Scientist: The target is a gamma-glutamylcyclotransferase family protein from Pseudomonadota: MHKVFVFGTLKEGFPNFKTNKGIRYRGDFKTKERYPLYLVGERFSPWLVLQSGEGYPVKGQVFEVSDNVLAEMDALERITAVDGYRKVSVPVICLESGDEINVLAYGKPPEMLQSVEVMQELAGEYGLEHAALYRSRSAT

The starting nanobody, numbered sequentially, is: QLQLVESGGGLVQAGGSMRLSCAASGSISLPLMGWHRQAPGKQRELVAAILLSLTYFDDSVKGRFTISRDNTKNTVYLQMNSLKVEDTAVYYCARGLRFTSEADYWGQGTQVTVSS

This is the structural model for those sequences.
Amino acid sequence: MHKVFVFGTLKEGFPNFKTNKGIRYRGDFKTKERYPLYLVGERFSPWLVLQSGEGYPVKGQVFEVSDNVLAEMDALERITAVDGYRKVSVPVICLESGDEINVLAYGKPPEMLQSVEVMQELAGEYGLEHAALYRSRSAT
Amino acid sequence: QLQLVESGGGLVQAGGSMRLSCAASGSISLPLMGWHRQAPGKQRELVAAILLSLTYFDDSVKGRFTISRDNTKNTVYLQMNSLKVEDTAVYYCARGLRFTSEADYWGQGTQVTVSS
């Protein structure tokens, strides 16, 4: 079983949760380090930018996933594509207990920002108002 | 409401240096910031931009201008060295969406005059 931190559309109560086949692990978490969290492009996709020390601690949820579910998430995040997400290990803190754990997360290296539109910086939290802007990838 | 306030403009001799500051107020975060300028009778043009550690400079200012950011003060700086008469313009701080001339929030502008 792997622990995966989700901060955007895969969160419980958010647009892509229906594709999240993980089991929720405890309550809410935040990243130990600060990261920029942006809404990017015409789809307003939430990006965790892999430049720690900038931005804010990022609030999210942790899910336990099997090897098969993790492989499905890797495909969704396109981790083998040049313009896809990078799967990284990050420390997160349980907001209820203060316990620190290392979890997998999907982020974007900062150099990928050169070729995209940065619509908004979030103060460490992707909320329902941001989800209302989100456009799922369509057959276009 | 977002406000961008430029300061540091004025008169300088050719070959001199000047530092512009842009302080942002309000609750909205400003990830991509830039400096544009408009010379008399000319179109406004992007001079420099910054997003995290990524920077852009117009070819006319490369090697002479630098851009930096202090997130603790919510301020962006344009350091202008080896100034030329051609650098004379109103300089505007702006929030951009990408490394292009497009911006959606503008400051009031500050005059920079380079005398020969």

Colleague: All structures and effects here come from computational prediction and scoring of the interface, not from measurement.

Scientist: What does L51M+L54E do in the binder's CDR2?

Colleague: L51 rests against target Y38 and L113, and L54 against target E111 and Q114. The mutant scores far below the starting baseline and has no reliable pose. The new glutamate may be repelled by target E111, though methionine could contribute too.

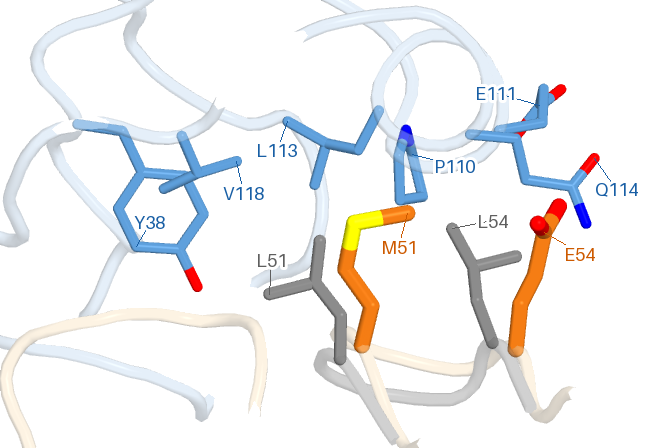
L51M+L54E overlaid on the baseline pose, with old side chains gray, new ones orange and target residues, including Y38, E111 and L113, blue. Dashes in these pictures mark polar contacts in a single prediction; some don't hold up in repeat predictions, and the text doesn't count them.

Scientist: What about the hydrophobic pair L52F+L54I?

Colleague: L52 touches target P36, Y38, Q51 and E54, while L54 meets the target helix. Computed binding goes down sharply. No clear complex emerges, perhaps because these sites need leucine's shape as well as its hydrophobicity.

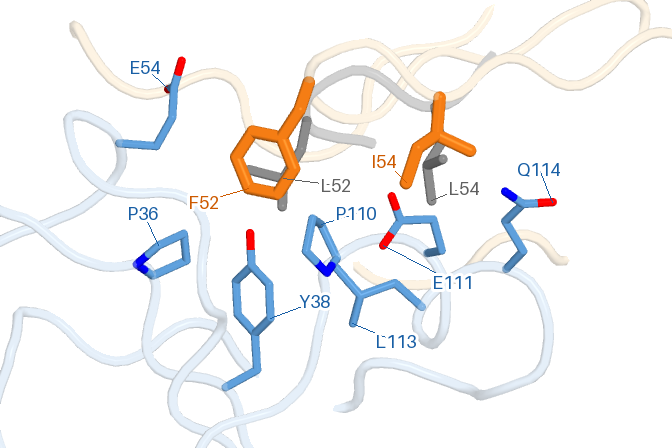
L52F+L54I near target P36, Y38, E111 and Q114.

Scientist: And L97R+S101G in CDR3?

Colleague: L97 makes a backbone hydrogen bond with target V118; S101 has no lasting contact. This is predicted to be highly advantageous and becomes the baseline. R97 keeps that bond and adds packing against target E117, V118 and M119. Binder S29 gains a backbone bond with target E121, and binder E102 no longer sits near the like charge of target E117. A long, positive side chain probably suits this acidic edge, although glycine may help by reshaping the loop.

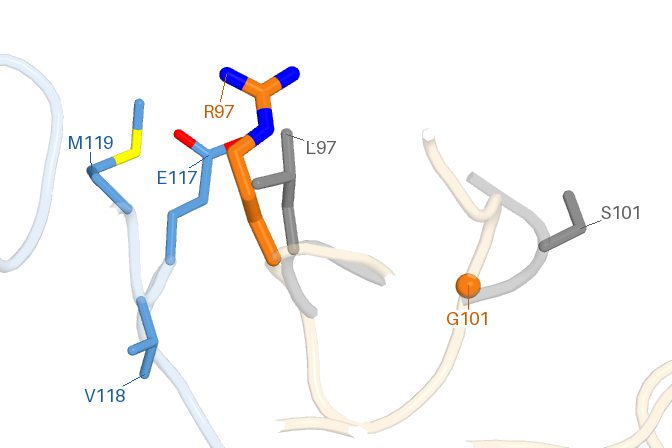
L97R+S101G with target E117, V118 and M119.

Scientist: How does L51I+L52F compare?

Colleague: L51 spans target Y38 and L113, and L52 covers target P36, Y38 and E54. The mutant is expected to be a weaker binder. F52 reaches more of the target, but I51 loses target L113, so the wider contact may come with a poorer fit.

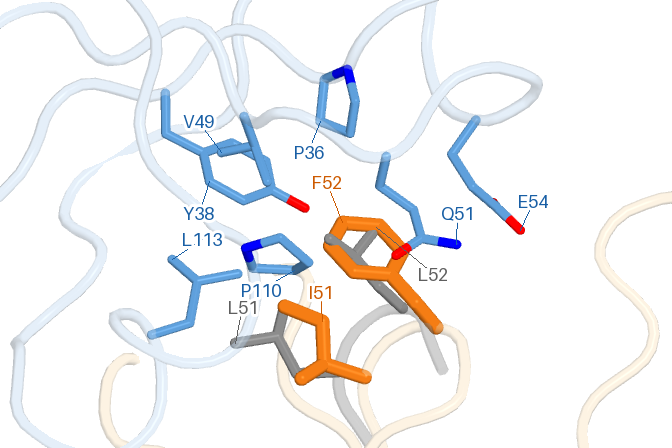
L51I+L52F among target P36, Y38, Q51 and L113.

Scientist: What happens with S29V+L54V?

Colleague: S29, in CDR1, bonds to the backbone of target E121, and L54 leans on target Q114. Computed binding goes down. V29 only grazes target E54 and G55, while V54 meets target P110 and Q114. Binder L30 takes over target Y38 from P31 and L51, suggesting that CDR1 has slipped.

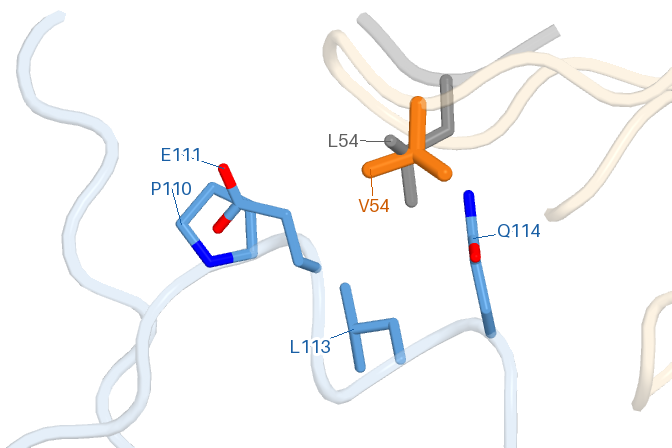
L54V beside target P110, E111, L113 and Q114.

Scientist: And S29K+R97E?

Colleague: S29 and R97 hold the target backbone at E121 and V118, with R97 also lying along target E117 and M119. The calculation strongly disfavors the pair and finds no convincing pose. Placing a negative charge beside target E117 is a plausible cause, but the lysine may also matter.

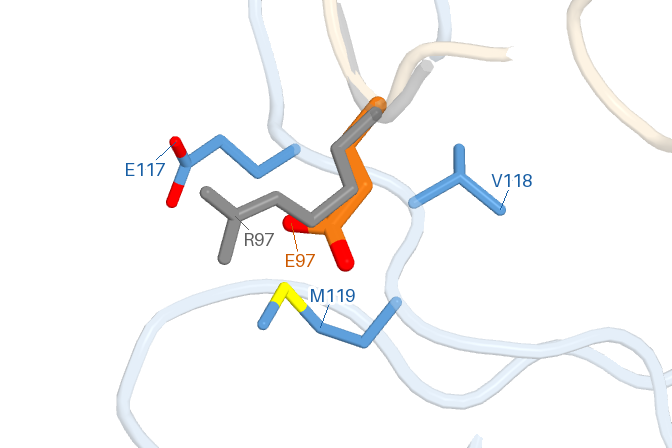
R97E overlaid on the baseline pose near target E117, V118 and M119.

Scientist: What about L52M+S53T?

Colleague: L52 sits against target P36, Y38 and E54, and S53 hydrogen-bonds to target Q51. This scores far below the baseline. M52 trades target Y38 for V49, and T53 loses the hydrogen bond. Binder S29 and P31 also lose contacts, so the disturbance seems to spread into CDR1.

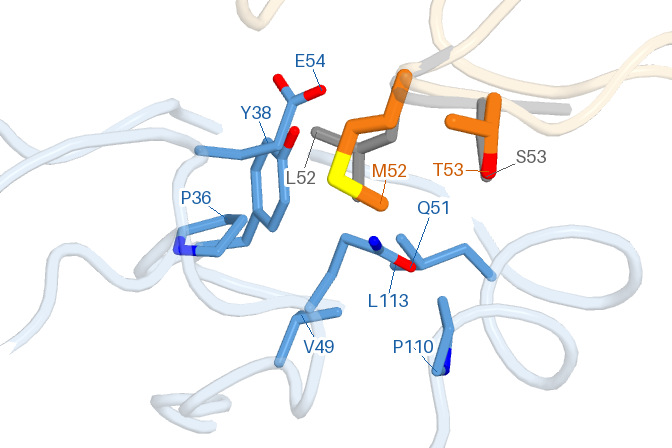
L52M+S53T with target P36, Y38, V49 and Q51.

Scientist: How does P31N+S53G fare?

Colleague: P31 nestles among target Y38, V118 and E121, while S53 bonds to target Q51. The replacements are predicted to be very damaging, leaving the binder's placement uncertain. Losing a rigid proline and adding a flexible glycine may loosen both loops.

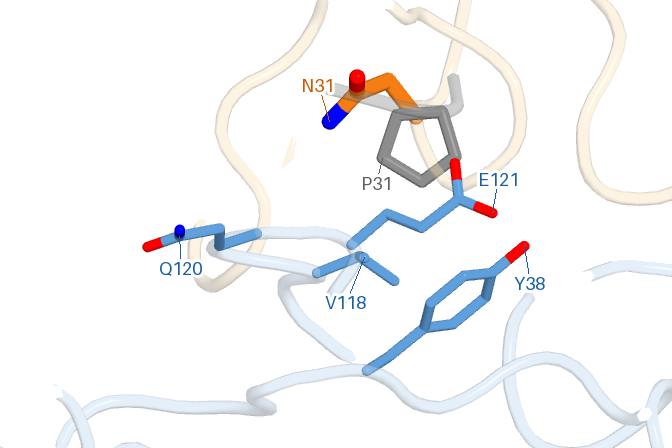
P31N overlaid on the baseline pose near target Y38, V118 and E121.

Scientist: And L54N+F99V?

Colleague: Both original residues press against target Q114. Computed binding falls steeply, with no dependable pose. Polar asparagine and small valine probably cover the helix less well.

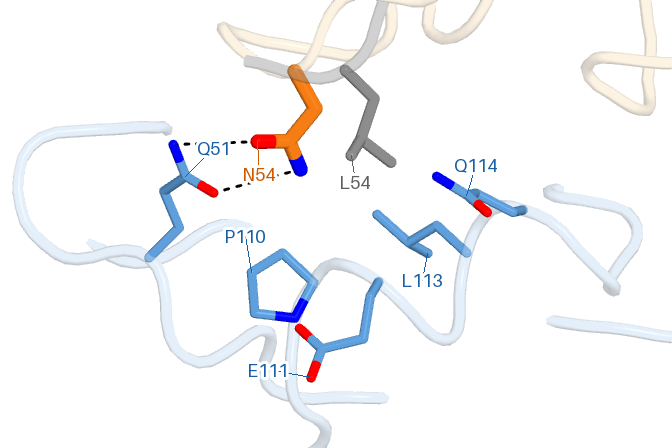
L54N beside target E111, L113 and Q114.

Scientist: What does R98S+E102S do?

Colleague: R98 forms a salt bridge with target E117; E102 has no stable partner on the target. The mutant scores above the baseline and replaces it. S98 still touches target E117, though R97 no longer does. Binder L54 gains target L113, and framework R69 forms a salt bridge with target E54. The smaller side chains may let the binder settle differently, but neither replacement can take the credit alone.

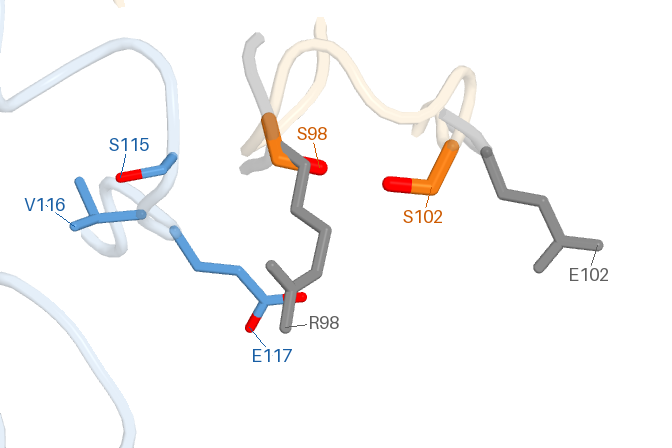
R98S+E102S with target S115, V116 and E117.

Scientist: From there, what about S29K+S98Y?

Colleague: S29 has its backbone bond to target E121, and S98 touches target E117. A much weaker binder is expected. K29 contacts target E121 without that bond, and Y98 covers target V116 and E117. R97 gains a salt bridge to target E117 but loses packing on V118, and binder R69 loses its bridge. The added bulk may shift the binder.

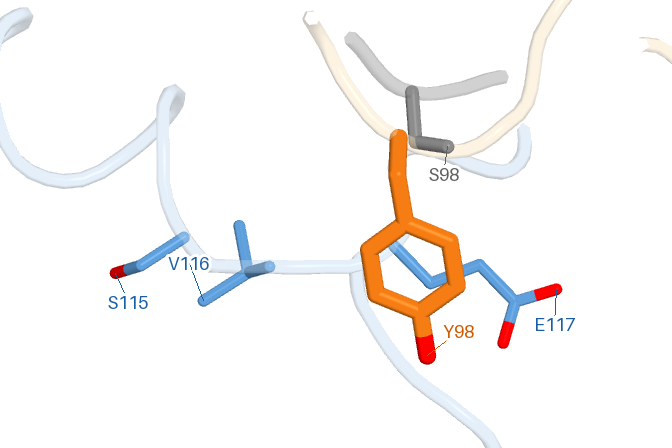
S98Y beside target S115, V116 and E117.

Scientist: And L51V+S53R?

Colleague: L51 contacts target Y38 and L113, and S53 bonds to target Q51. The calculation disfavors this mutant. R53 still bonds to target Q51, but V51 and L52 both lose target Y38, and binder R69 loses its salt bridge. Poorer coverage of the aromatic ring could explain it.

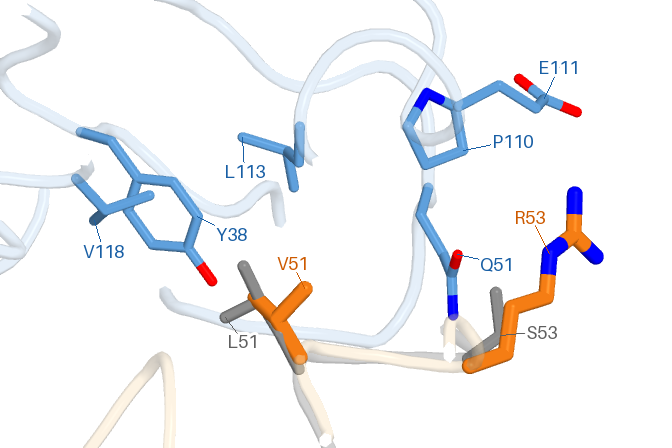
L51V+S53R among target Y38, Q51 and L113.

Scientist: How about R97K+F99Y?

Colleague: R97 lies along target V118 and M119, and F99 against target Q114. The pair scores far below the baseline, without a trustworthy pose to explain why. Positive charge alone may not substitute for arginine, or the tyrosine hydroxyl may fit poorly.

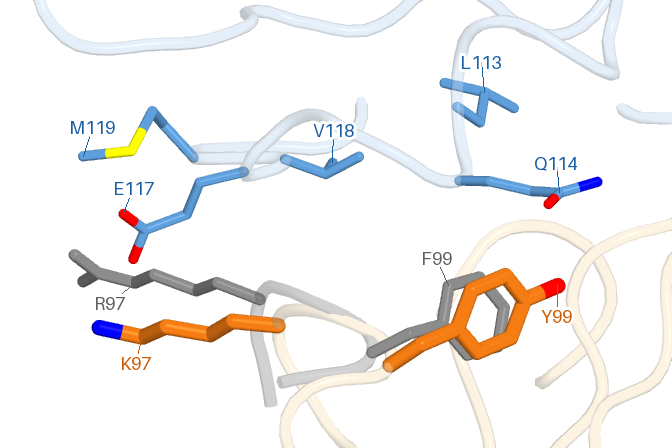
R97K+F99Y with target Q114, E117, V118 and M119.

Scientist: What happens with L51I+R97L?

Colleague: L51 touches target Y38 and L113; R97 bonds to target V118 and packs against V118 and M119. Computed binding drops. I51 keeps its contacts and adds target V118, whereas L97 retains only the backbone bond. Lost arginine packing is a likely contributor, though L51I also appears in an earlier disfavored mutant.

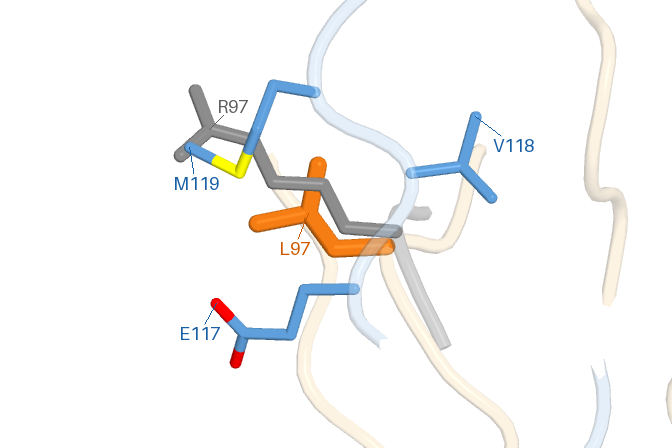
R97L beside target E117, V118 and M119.

Scientist: And L54Y+R97E?

Colleague: L54 now covers target E111, L113 and Q114, while R97 holds target V118 and M119. This is predicted to be severely damaging, and no settled pose results. Tyrosine may crowd the helix, and glutamate may repel target E117.

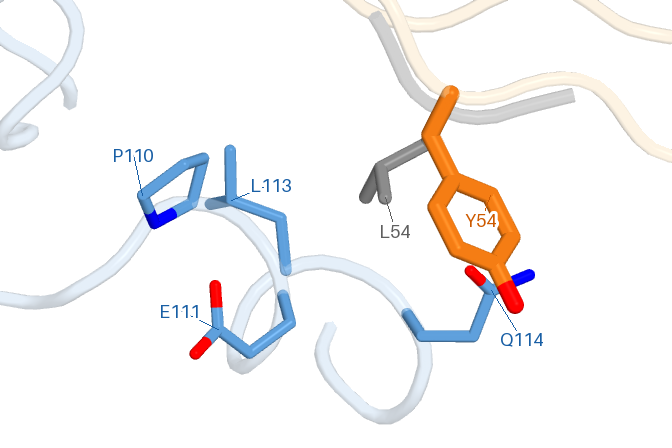
L54Y overlaid on the baseline pose near target E111, L113 and Q114.

Scientist: What does S29R+S98P do?

Colleague: The serines meet target E121 and E117, respectively. The mutant is heavily disfavored by the calculation and cannot be placed reliably. Arginine may be too bulky, and proline could distort the backbone next to binder R97.

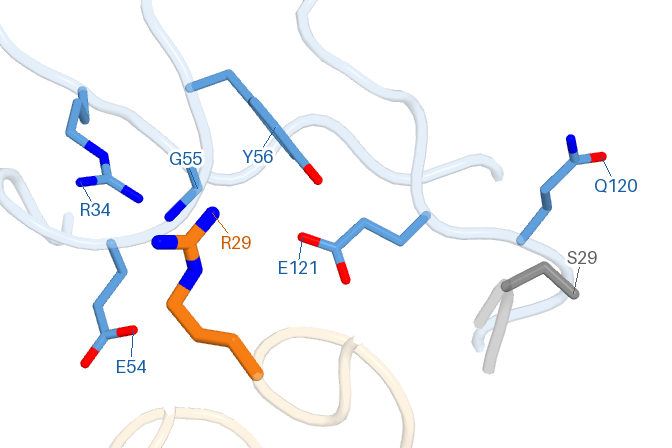
S29R overlaid on the baseline pose near target Y56, Q120 and E121.

Scientist: And L52W+R97T?

Colleague: L52 rests on target P36, Y38 and E54, and R97 on target V118 and M119. Computed binding goes far down, with no well-defined complex. Tryptophan may be too large for its site, and threonine too short to reproduce arginine's packing.

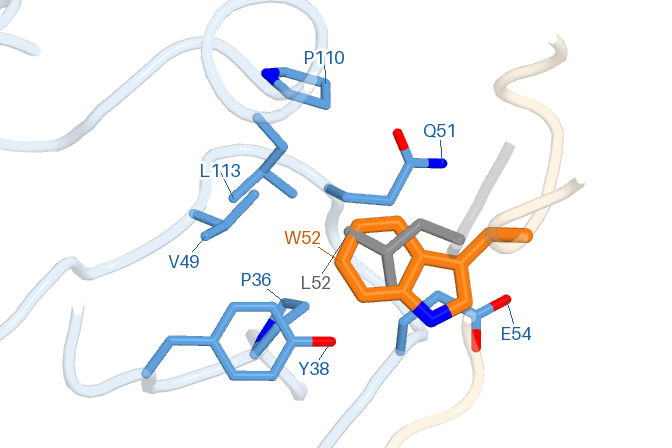
L52W among target P36, Y38, Q51 and E54.

Scientist: Which design ranks highest overall?

Colleague: The one carrying L97R+R98S+S101G+E102S, which scores far above the start and has a confidently predicted interface: QLQLVESGGGLVQAGGSMRLSCAASGSISLPLMGWHRQAPGKQRELVAAILLSLTYFDDSVKGRFTISRDNTKNTVYLQMNSLKVEDTAVYYCARGRSFTGSADYWGQGTQVTVSS

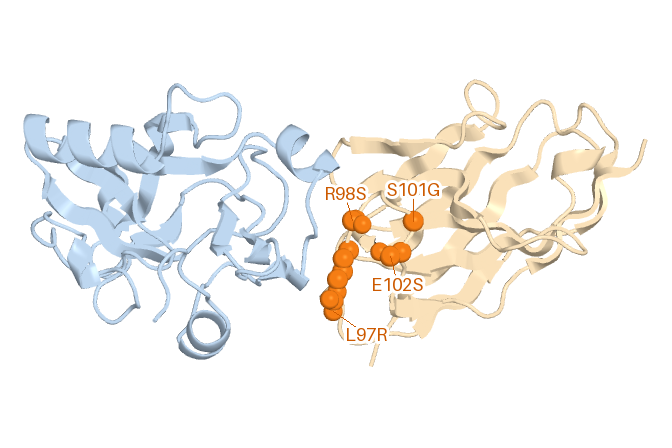
The final complex, with the target pale blue, the binder pale orange and side chains that differ from the start as orange spheres.

Scientist: So what does this target want from a binder?

Colleague: The predictions favor backbone hydrogen bonds from binder S29 and R97 to target E121 and V118, with arginine also covering target M119. They favor P31, L51 and L52 around target Y38, and the hydrophobic L54 and F99 against the helix at target Q114. Polar links complete the site, from S53 to target Q51 and from framework R69 and N71 to target E54. Small, neutral residues are preferred at binder positions 98, 101 and 102.

The calculation disfavors mutants with glutamate at binder position 54 or 97, larger residues at 29, tyrosine or proline at 98, or even similar hydrophobic substitutes for the CDR2 leucines. Because the replacements come in pairs, each preference at a single position remains an inference.